# Tuning a two-helix minibinder against a Colletotrichum protein

The binder covers a helical surface of a fungal N-terminal domain-containing protein from Colletotrichum, where nonpolar side chains lie among polar and charged ones. No binding measurements enter this account: every structure and every outcome is computed.

Target sequence: MTDPLSIATGLIALIQVTAQATIYLKDVNDGGKERTKMRDELRSLTCLLEMIHDRVEEQREPENEDGLNPAAMAYLSGPDGPLERMKVTMEEIVSKLAPQAGFRRLAQPFKWPFEKKDALELFGAMERLKSHFTLVLQNDLL

Starting binder, 64 residues: SPRIDALGYALGIAFQLMARAISEVKSSSDDGDDSDSKRELLRLAFRAFRLSLRLFLDVDDDES

Co-folded model of the target and the binder:
């Protein structure tokens, strides 16, 4: 059974991974508008995840009026739900942006690593995630 | 810049502390005082992480 504490921990882990992607992206020196768009998307997703995390933490307080409803919690944490899709998406981004181990890592962080098709798919996935998280925060999901 | 380097180092430490705190929460049982203690530590580590990240990104964005 997924509880609010497990969801909060998962959100924190996602925020950490998303922040890591943001930091690696700062070392990339090309990519043009695609790099700028990814930076903006990562920043937006980080903000949304932090807001959701804070709502989940409010459910632990004696007052529950400001927290997320149970349907929103179940939606977020379901199989193939937004949190799982966010995890998969961010792990892919980090894996491409992360420096290589050893002496070869000096070359990797300075180049935009995404082919155009792959970047478009990632942007689409991130846009859909932003929509889902925004609806959760507005409590319009159900 | 020495200011950006110092903030980057602090952020790196915050990343390490948060990763450790997450791991300890995920590995602990839900029964007992130890679990509550580790979750409170994670909250504190996360608050420190959010601050370190904000400071690093704000300073780096201001440098030209």
């Amino acid at each position: 059974m997924t509880d609010p504490l497990s969801i909060a921990t998962g959100l924190i882990a996602l925020i950490q991974v998303t922040a890591q992607a943001t930091i690696y992206l700062k070392d990339v020196n090309d990519g043009g508008k695609e790099r700028t768009k990814m930076r903006d998307e990562l920043r937006s997703l980080t903000c949304l995840l932090e807001m959701i995390h804070d709502r989940v933490e409010e459910q632990r307080e004696p007052e529950n009026e400001d927290g997320l409803n149970p349907a929103a919690m179940a939606y977020l944490s379901g199989p193939d739900g937004p949190l799982e899709r966010m995890k998969v998406t961010m792990e892919e981004i980090v894996s491409k942006l992360a420096p290589q181990a050893g002496f070869r890592r000096l070359a990797q962080p300075f180049k935009w690593p995404f082919e155009k098709k792959d970047a478009l798919e990632l942007f689409g996935a991130m846009e859909r995630l932003k929509s889902h998280f925004t609806l959760v925060l507005q409590n319009d999901l159900l | 810049s020495p200011r950006i380097d110092a903030l980057g180092y602090a952020l790196g430490i915050a990343f390490q502390l948060m990763a450790r705190a997450i791991s300890e929460v995920k590995s602990s049982s839900d029964d007992g005082d130890d679990s509550d203690s580790k979750r409170e530590l994670l909250r504190l580590a996360f608050r420190a992480f959010r601050l370190s990240l904000r400071l690093f990104l704000d300073v780096d964005d201001d440098e030209s």

At the start, the binder's two helices pack against a strip of the target that includes I12, I15, Q16, A19 and I23, and form salt bridges to target K26, E50, D54 and E57. Each design adds mutations to the parent, meaning the best design so far. Mutations always refer to the binder.

## Design 1: F15H and R43E

Binder F15 packs against target Q16, A19, Q20 and I23 and makes a backbone hydrogen bond to Q16. Binder R43 pairs with target E57, near target R60. Together, the mutations are predicted to weaken affinity greatly, and the parent stays. No reliable bound structure emerges. A more polar ring or an acid facing E57 could be responsible.

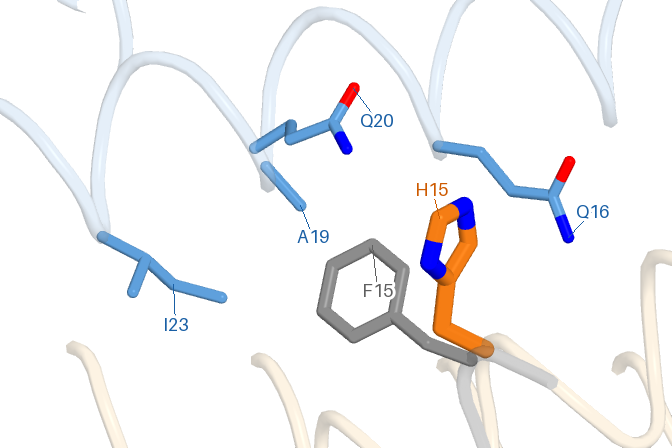
F15H beside target Q16, A19, Q20 and I23, with the old side chain gray, the new one orange and target residues blue. Only one of the repeated predictions is pictured each time, with dashes for its possible hydrogen bonds; the description keeps to bonds found in a majority of the models.

## Design 2: I4L

Binder I4, early in helix 1, has no lasting contact with the target. In the I4L variant, predicted recognition of the target improves, making this the new parent. Leucine makes no lasting contact either, so the interface offers no explanation, though leucine generally suits helices better than isoleucine.

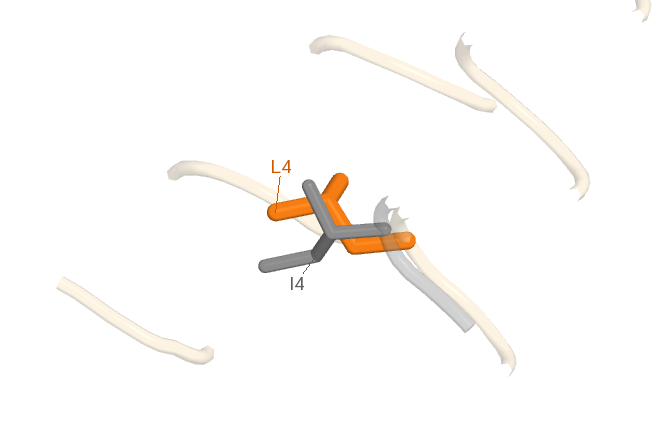
I4L, with no target residue near enough to draw.

## Design 3: F15I and M18N

Binder F15 spans target Q16 to I23, while binder M18 rests on target I12 and Q16. The pair seems to help predicted binding and is carried forward.

Binder I15 keeps target Q16, A19 and Q20, and binder N18 hydrogen-bonds to Q16, as does the backbone of binder A19. Target K26 exchanges binder D60 for L4 and D5. A smaller side chain and a polar partner for Q16 may seat helix 1 better, but neither mutation is tested alone.

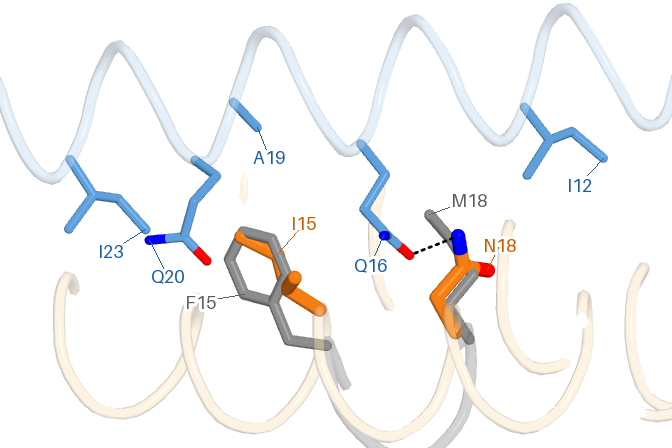
F15I and M18N with target I12, Q16, A19, Q20 and I23.

## Design 4: R39N and L42F

Binder R39 touches target L5 and sits near the like charge of target R60; binder L42 packs on target I12. Modelled affinity falls sharply, and both mutations are dropped. Binder N39 hydrogen-bonds to R60 but leaves L5, while F42 reaches target T9 as well as I12. Several helix 1 contacts shift, so the ring may crowd its neighbors, though the loss at L5 could also matter.

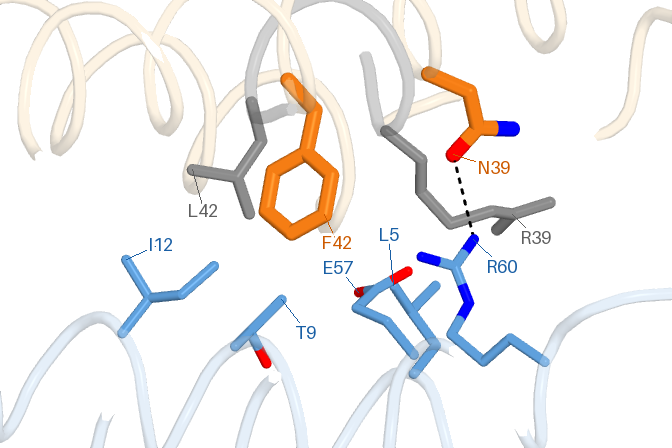
L42F and R39N with target L5, T9, I12, E57 and R60.

## Design 5: F46W

Binder F46 lies against target I12, I15 and H53. With tryptophan here, computed recognition is poorer than in the parent, which is kept. W46 touches the same residues, but binder R43 loses its salt bridge to target E57 and binder R50 stops packing on target E50. The larger ring probably nudges helix 2 out of place.

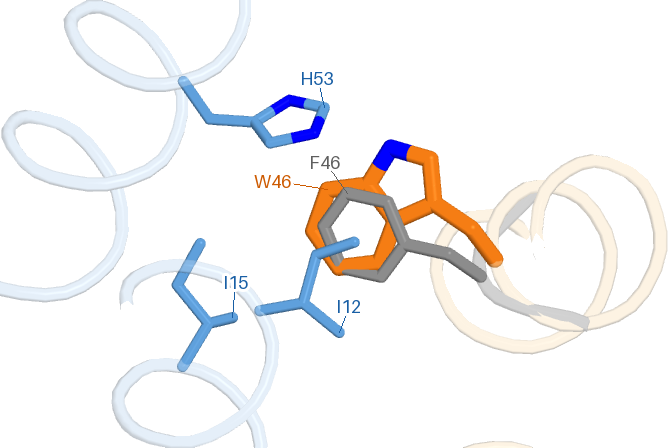
F46W with target I12, I15 and H53.

## Design 6: L11Y

Binder L11 packs on target I23. Tyrosine seems to hurt predicted binding badly, so leucine stays. The complex cannot be modelled with confidence, leaving no contacts to inspect. A bulky ring with a hydroxyl may fit this nonpolar spot poorly.

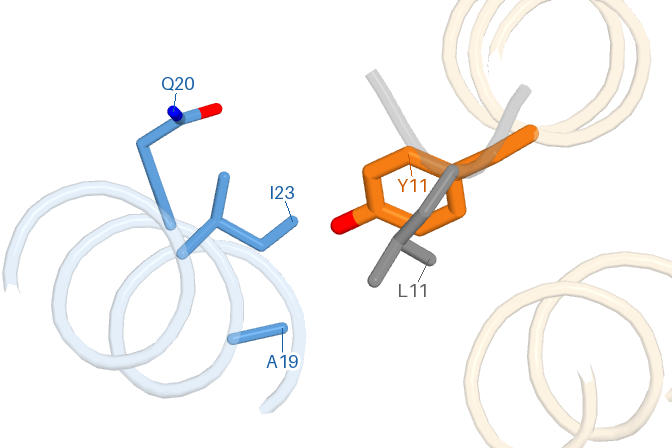
L11Y with target A19, Q20 and I23.

## Design 7: R54H and D61E

Binder R54 has no persistent partner, and binder D61 now forms a salt bridge with target R43. The mutations improve predicted affinity, and both join the parent. Binder H54 packs against and hydrogen-bonds to target E50. Binder E61 keeps the bridge, and the backbone of binder L57 gains a hydrogen bond to target R43. These polar links plausibly secure the end of helix 2, although the credit cannot be divided.

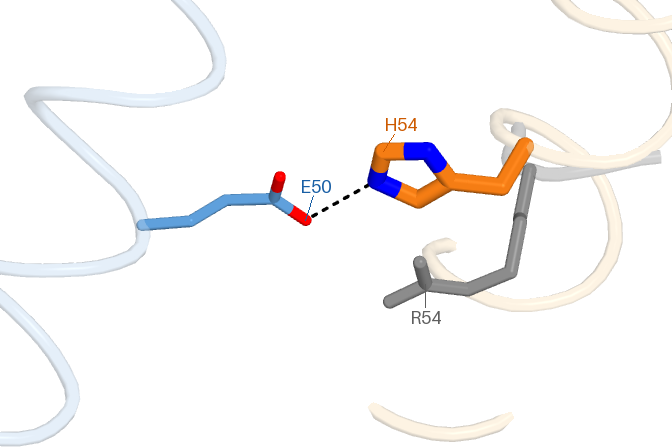
R54H with target E50.

## Design 8: I15V

Binder I15 touches target Q16, A19 and Q20. The valine variant is expected to recognize the target less well and is set aside. V15 reaches only Q16, and binder N18 loses its hydrogen bond to that residue. One carbon shorter, valine seems too small to span this patch.

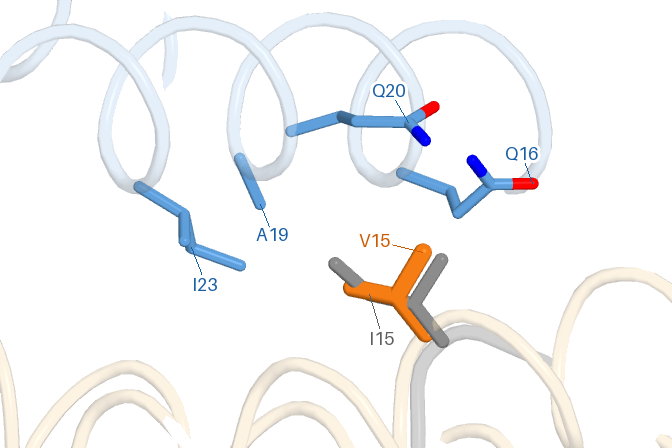
I15V with target Q16, A19, Q20 and I23.

## Design 9: L11Y and G12F

Binder L11 rests on target I23, which binder G12 only grazes. The pair looks very damaging to predicted binding, and the parent stands. Y11 still touches I23, but F12 finds no stable partner, and binder L4 and D5 let go of target K26. The added bulk may displace helix 1. Since L11Y also fared badly alone, F12 need not be the cause.

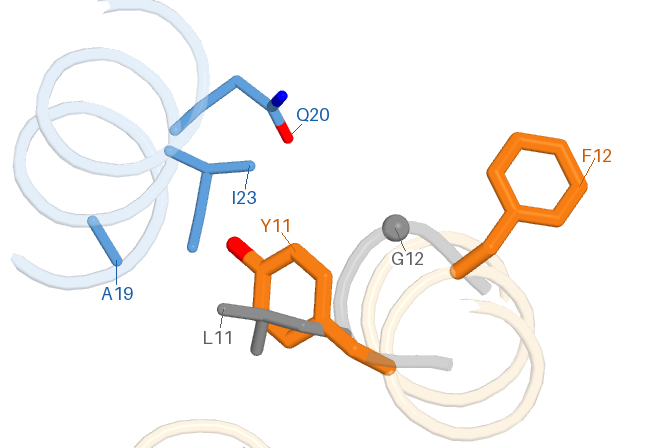
L11Y and G12F with target A19, Q20 and I23.

## Design 10: F46H and L57K

Binder F46 contacts target I12, I15 and H53. Binder L57 packs on target R43 and hydrogen-bonds to it through the backbone. Predicted affinity weakens greatly, so neither mutation is kept.

H46 loses H53, K57 only brushes target R43 and T46, and binder E61 loses its salt bridge. A polar ring against two isoleucines and a positive charge beside an arginine are both plausible causes.

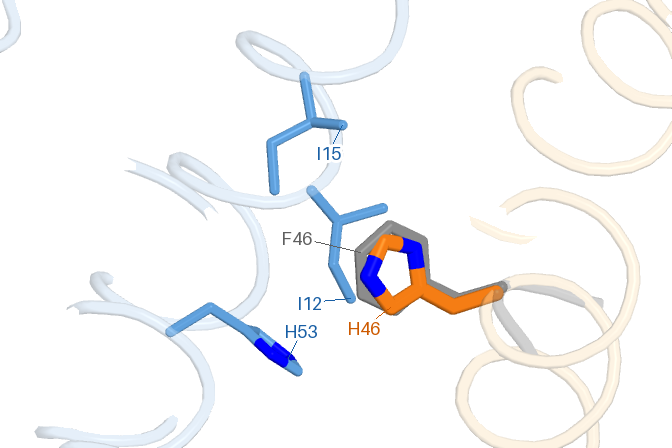
F46H with target I12, I15 and H53.

## Design 11: D60E

Binder D60 forms a salt bridge with target R43. In the D60E variant, modelled recognition is about equal to that of the parent, which remains. The longer acid keeps the bridge and also touches target R39, apparently too little to matter.

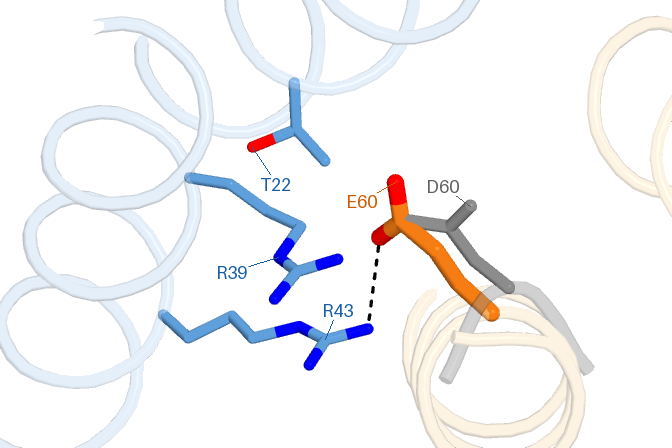
D60E with target T22, R39 and R43.

## Design 12: L42A and L53I

Binder L42 packs on target I12, and binder L53 on target A19. The combination appears to hurt predicted binding and is discarded. A42 no longer holds any contact, while I53 keeps A19 and adds target T46. Lost nonpolar cover on I12 is a likely cost, though a beta-branched residue in helix 2 could contribute.

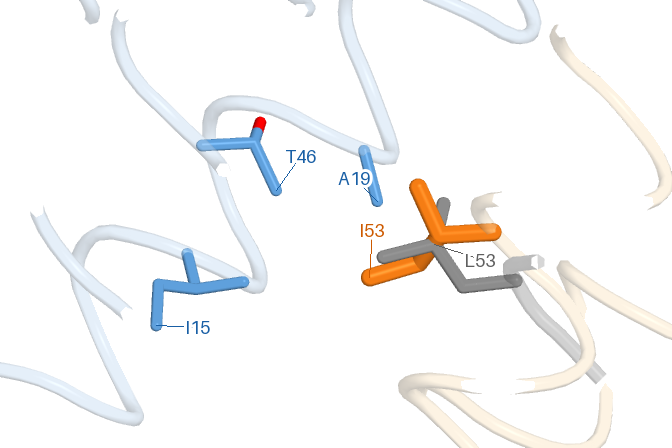
L53I with target I15, A19 and T46.

## Design 13: I22L and D60F

Binder I22 sits on target I12 and A13, and binder D60 pairs with target R43. Computed affinity improves, and this design becomes the parent.

Binder L22 adds target T9. F60 packs against target T22, K26, R35 and R39, with a backbone hydrogen bond to R39, while binder D58 takes up a salt bridge to target R43. Lysine and arginine have long hydrocarbon stems that can cradle a ring, which may explain the gain, but L22 could share in it.

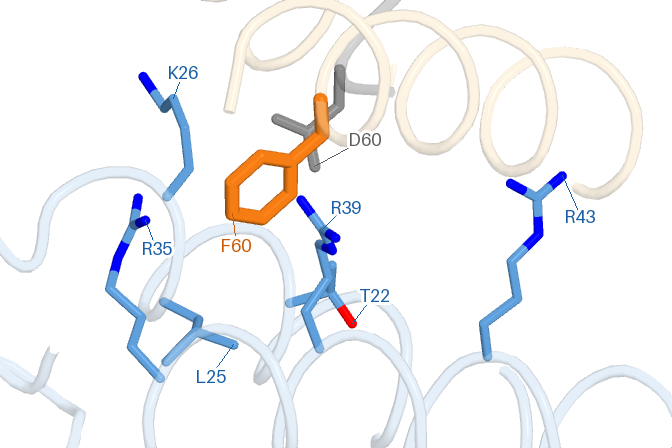
D60F with target T22, L25, K26, R35, R39 and R43.

## Design 14: R39Q and L57N

Binder R39 touches target L5 near target R60, and binder L57 packs on target T22 and R43. Predicted recognition roughly matches the parent's, so the parent is retained. Q39 keeps L5 and hydrogen-bonds to R60, while N57 loses T22. Relief of charge repulsion may offset the lost packing, or both effects may be small.

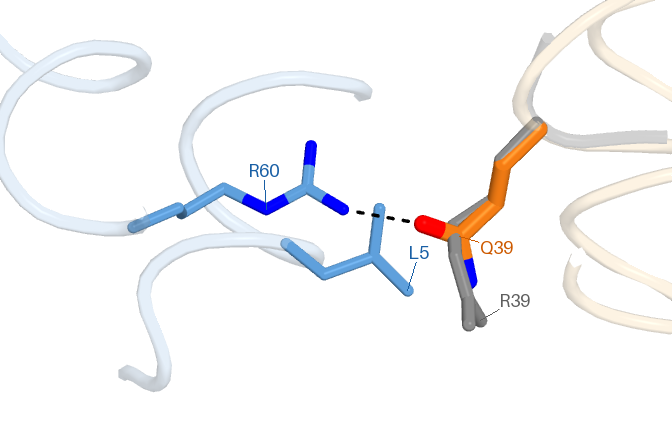
R39Q with target L5 and R60.

## Design 15: N18D and V25A

Binder N18 hydrogen-bonds to target Q16; binder V25 lightly touches target L5 and T9. The pair seems neutral for predicted binding and is not adopted. D18 preserves the hydrogen bond, and A25 gives up contacts that were already marginal, which probably explains the tolerance.

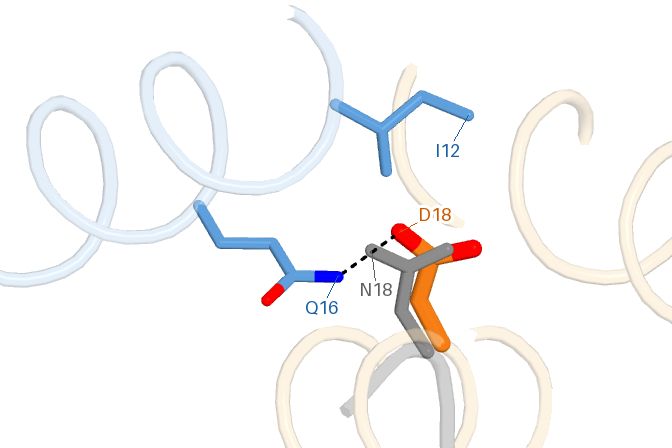
N18D with target I12 and Q16.

## Design 16: I15L and F60L

Binder I15 covers target Q16, A19 and Q20, and binder F60 meets target T22, K26, R35 and R39. The two leucines leave expected affinity about as it is, and the parent is unchanged. Binder L15 retains A19 and Q20, both of which valine lost, and L60 retains K26 and R39. That much nonpolar packing appears sufficient.

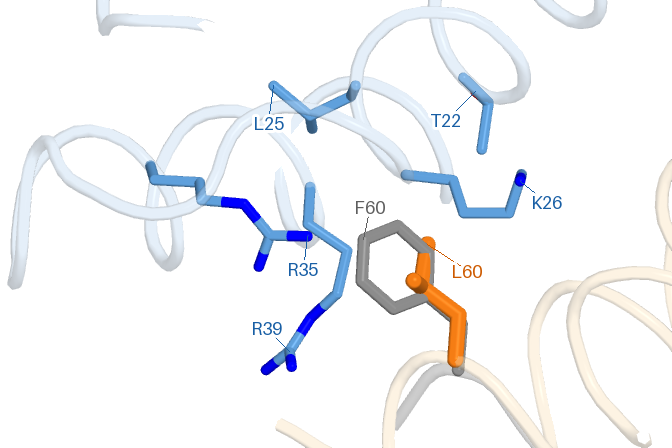
F60L with target T22, L25, K26, R35 and R39.

## Design 17: F49M

Binder F49 packs on target I15, Q16 and A19. The methionine variant shows much the same computed recognition, and F49 stays. M49 keeps I15 and Q16, while binder L53 gains target T22. A flexible nonpolar chain can apparently stand in for the ring.

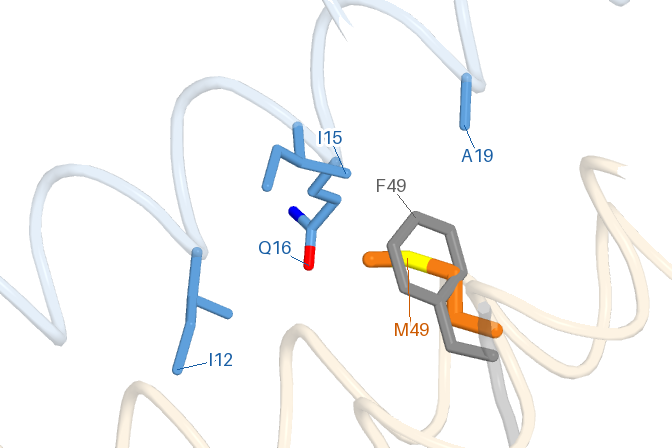
F49M with target I12, I15, Q16 and A19.

## Design 18: D58W and F60W

Binder D58 pairs with target R43, and binder F60 lies among target T22, K26, R35 and R39. The tryptophans look neutral for predicted binding and are not carried forward. W58 has no consistent contact, whereas W60 adds target L25. Extra packing may balance the lost salt bridge.

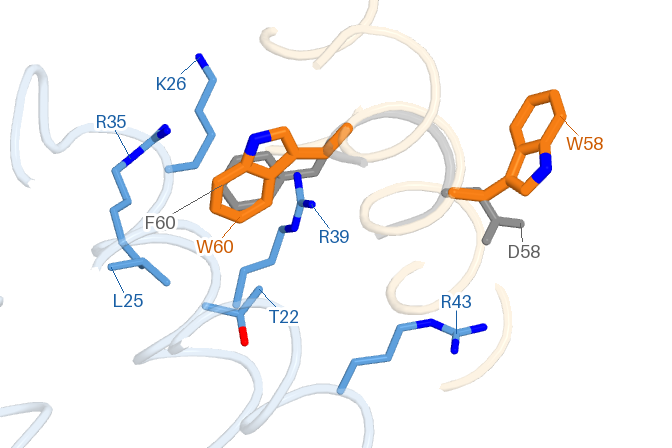
F60W and D58W with target T22, L25, K26, R35, R39 and R43.

## Design 19: F56L and E61M

Binder F56 packs on target T22, I23 and K26. Binder E61 touches target R39 and pairs with target R43, close to the like charge of target D40. Modelled affinity barely changes, so the parent holds. L56 only skims its three neighbors, and M61 packs on both arginines. Removing the acid ends an attraction and a repulsion, which may roughly cancel.

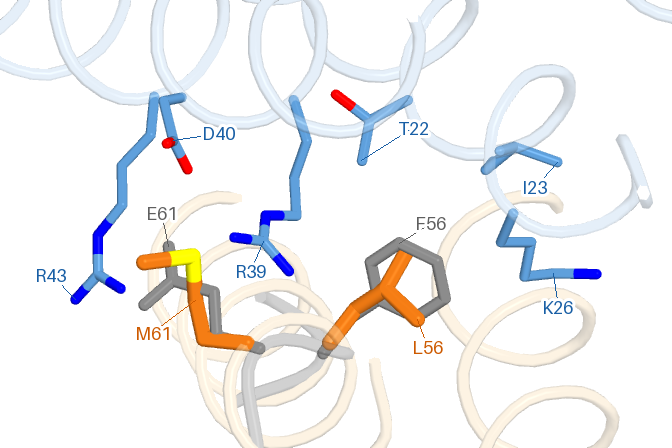
E61M and F56L with target T22, I23, K26, R39, D40 and R43.

## The best design

Design 13 is the best overall, carrying I4L, F15I, M18N, I22L, R54H, D60F and D61E. It is predicted to bind far better than the starting binder, with a confidently modelled interface.

Final sequence: SPRLDALGYALGIAIQLNARALSEVKSSSDDGDDSDSKRELLRLAFRAFRLSLHLFLDVFEDES

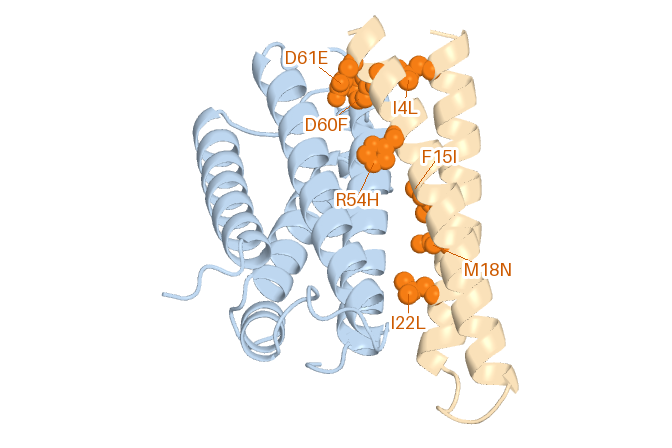
The final complex, with the target pale blue, the binder pale orange and side chains that differ from the start as orange spheres.

## What this target wants

The predictions favor closely fitted nonpolar side chains along the central strip. Target I12 and its neighbors are covered by binder L22, L42 and F46, with phenylalanine or methionine at binder 49. Target I23 favors leucine over tyrosine at binder 11. At binder 15, isoleucine or leucine reaches target A19 and Q20, where valine falls short.

Around that strip, the favored designs offer hydrogen-bond partners: asparagine or aspartate at binder 18 for target Q16, and histidine at binder 54 for target E50. Binder R50 pairs with target E50 and D54, and binder acids meet target K26 and R43. The stems of target K26 and R39 accept phenylalanine, leucine or tryptophan at binder 60.

The clearest things to avoid, each predicted to be harmful alone, are tyrosine at binder 11, valine at 15 and tryptophan at 46. Paired mutations also caution against histidine at binder 15 or 46, a much larger or smaller residue at 42, an acid at 43 and lysine at 57, though their individual effects remain unresolved.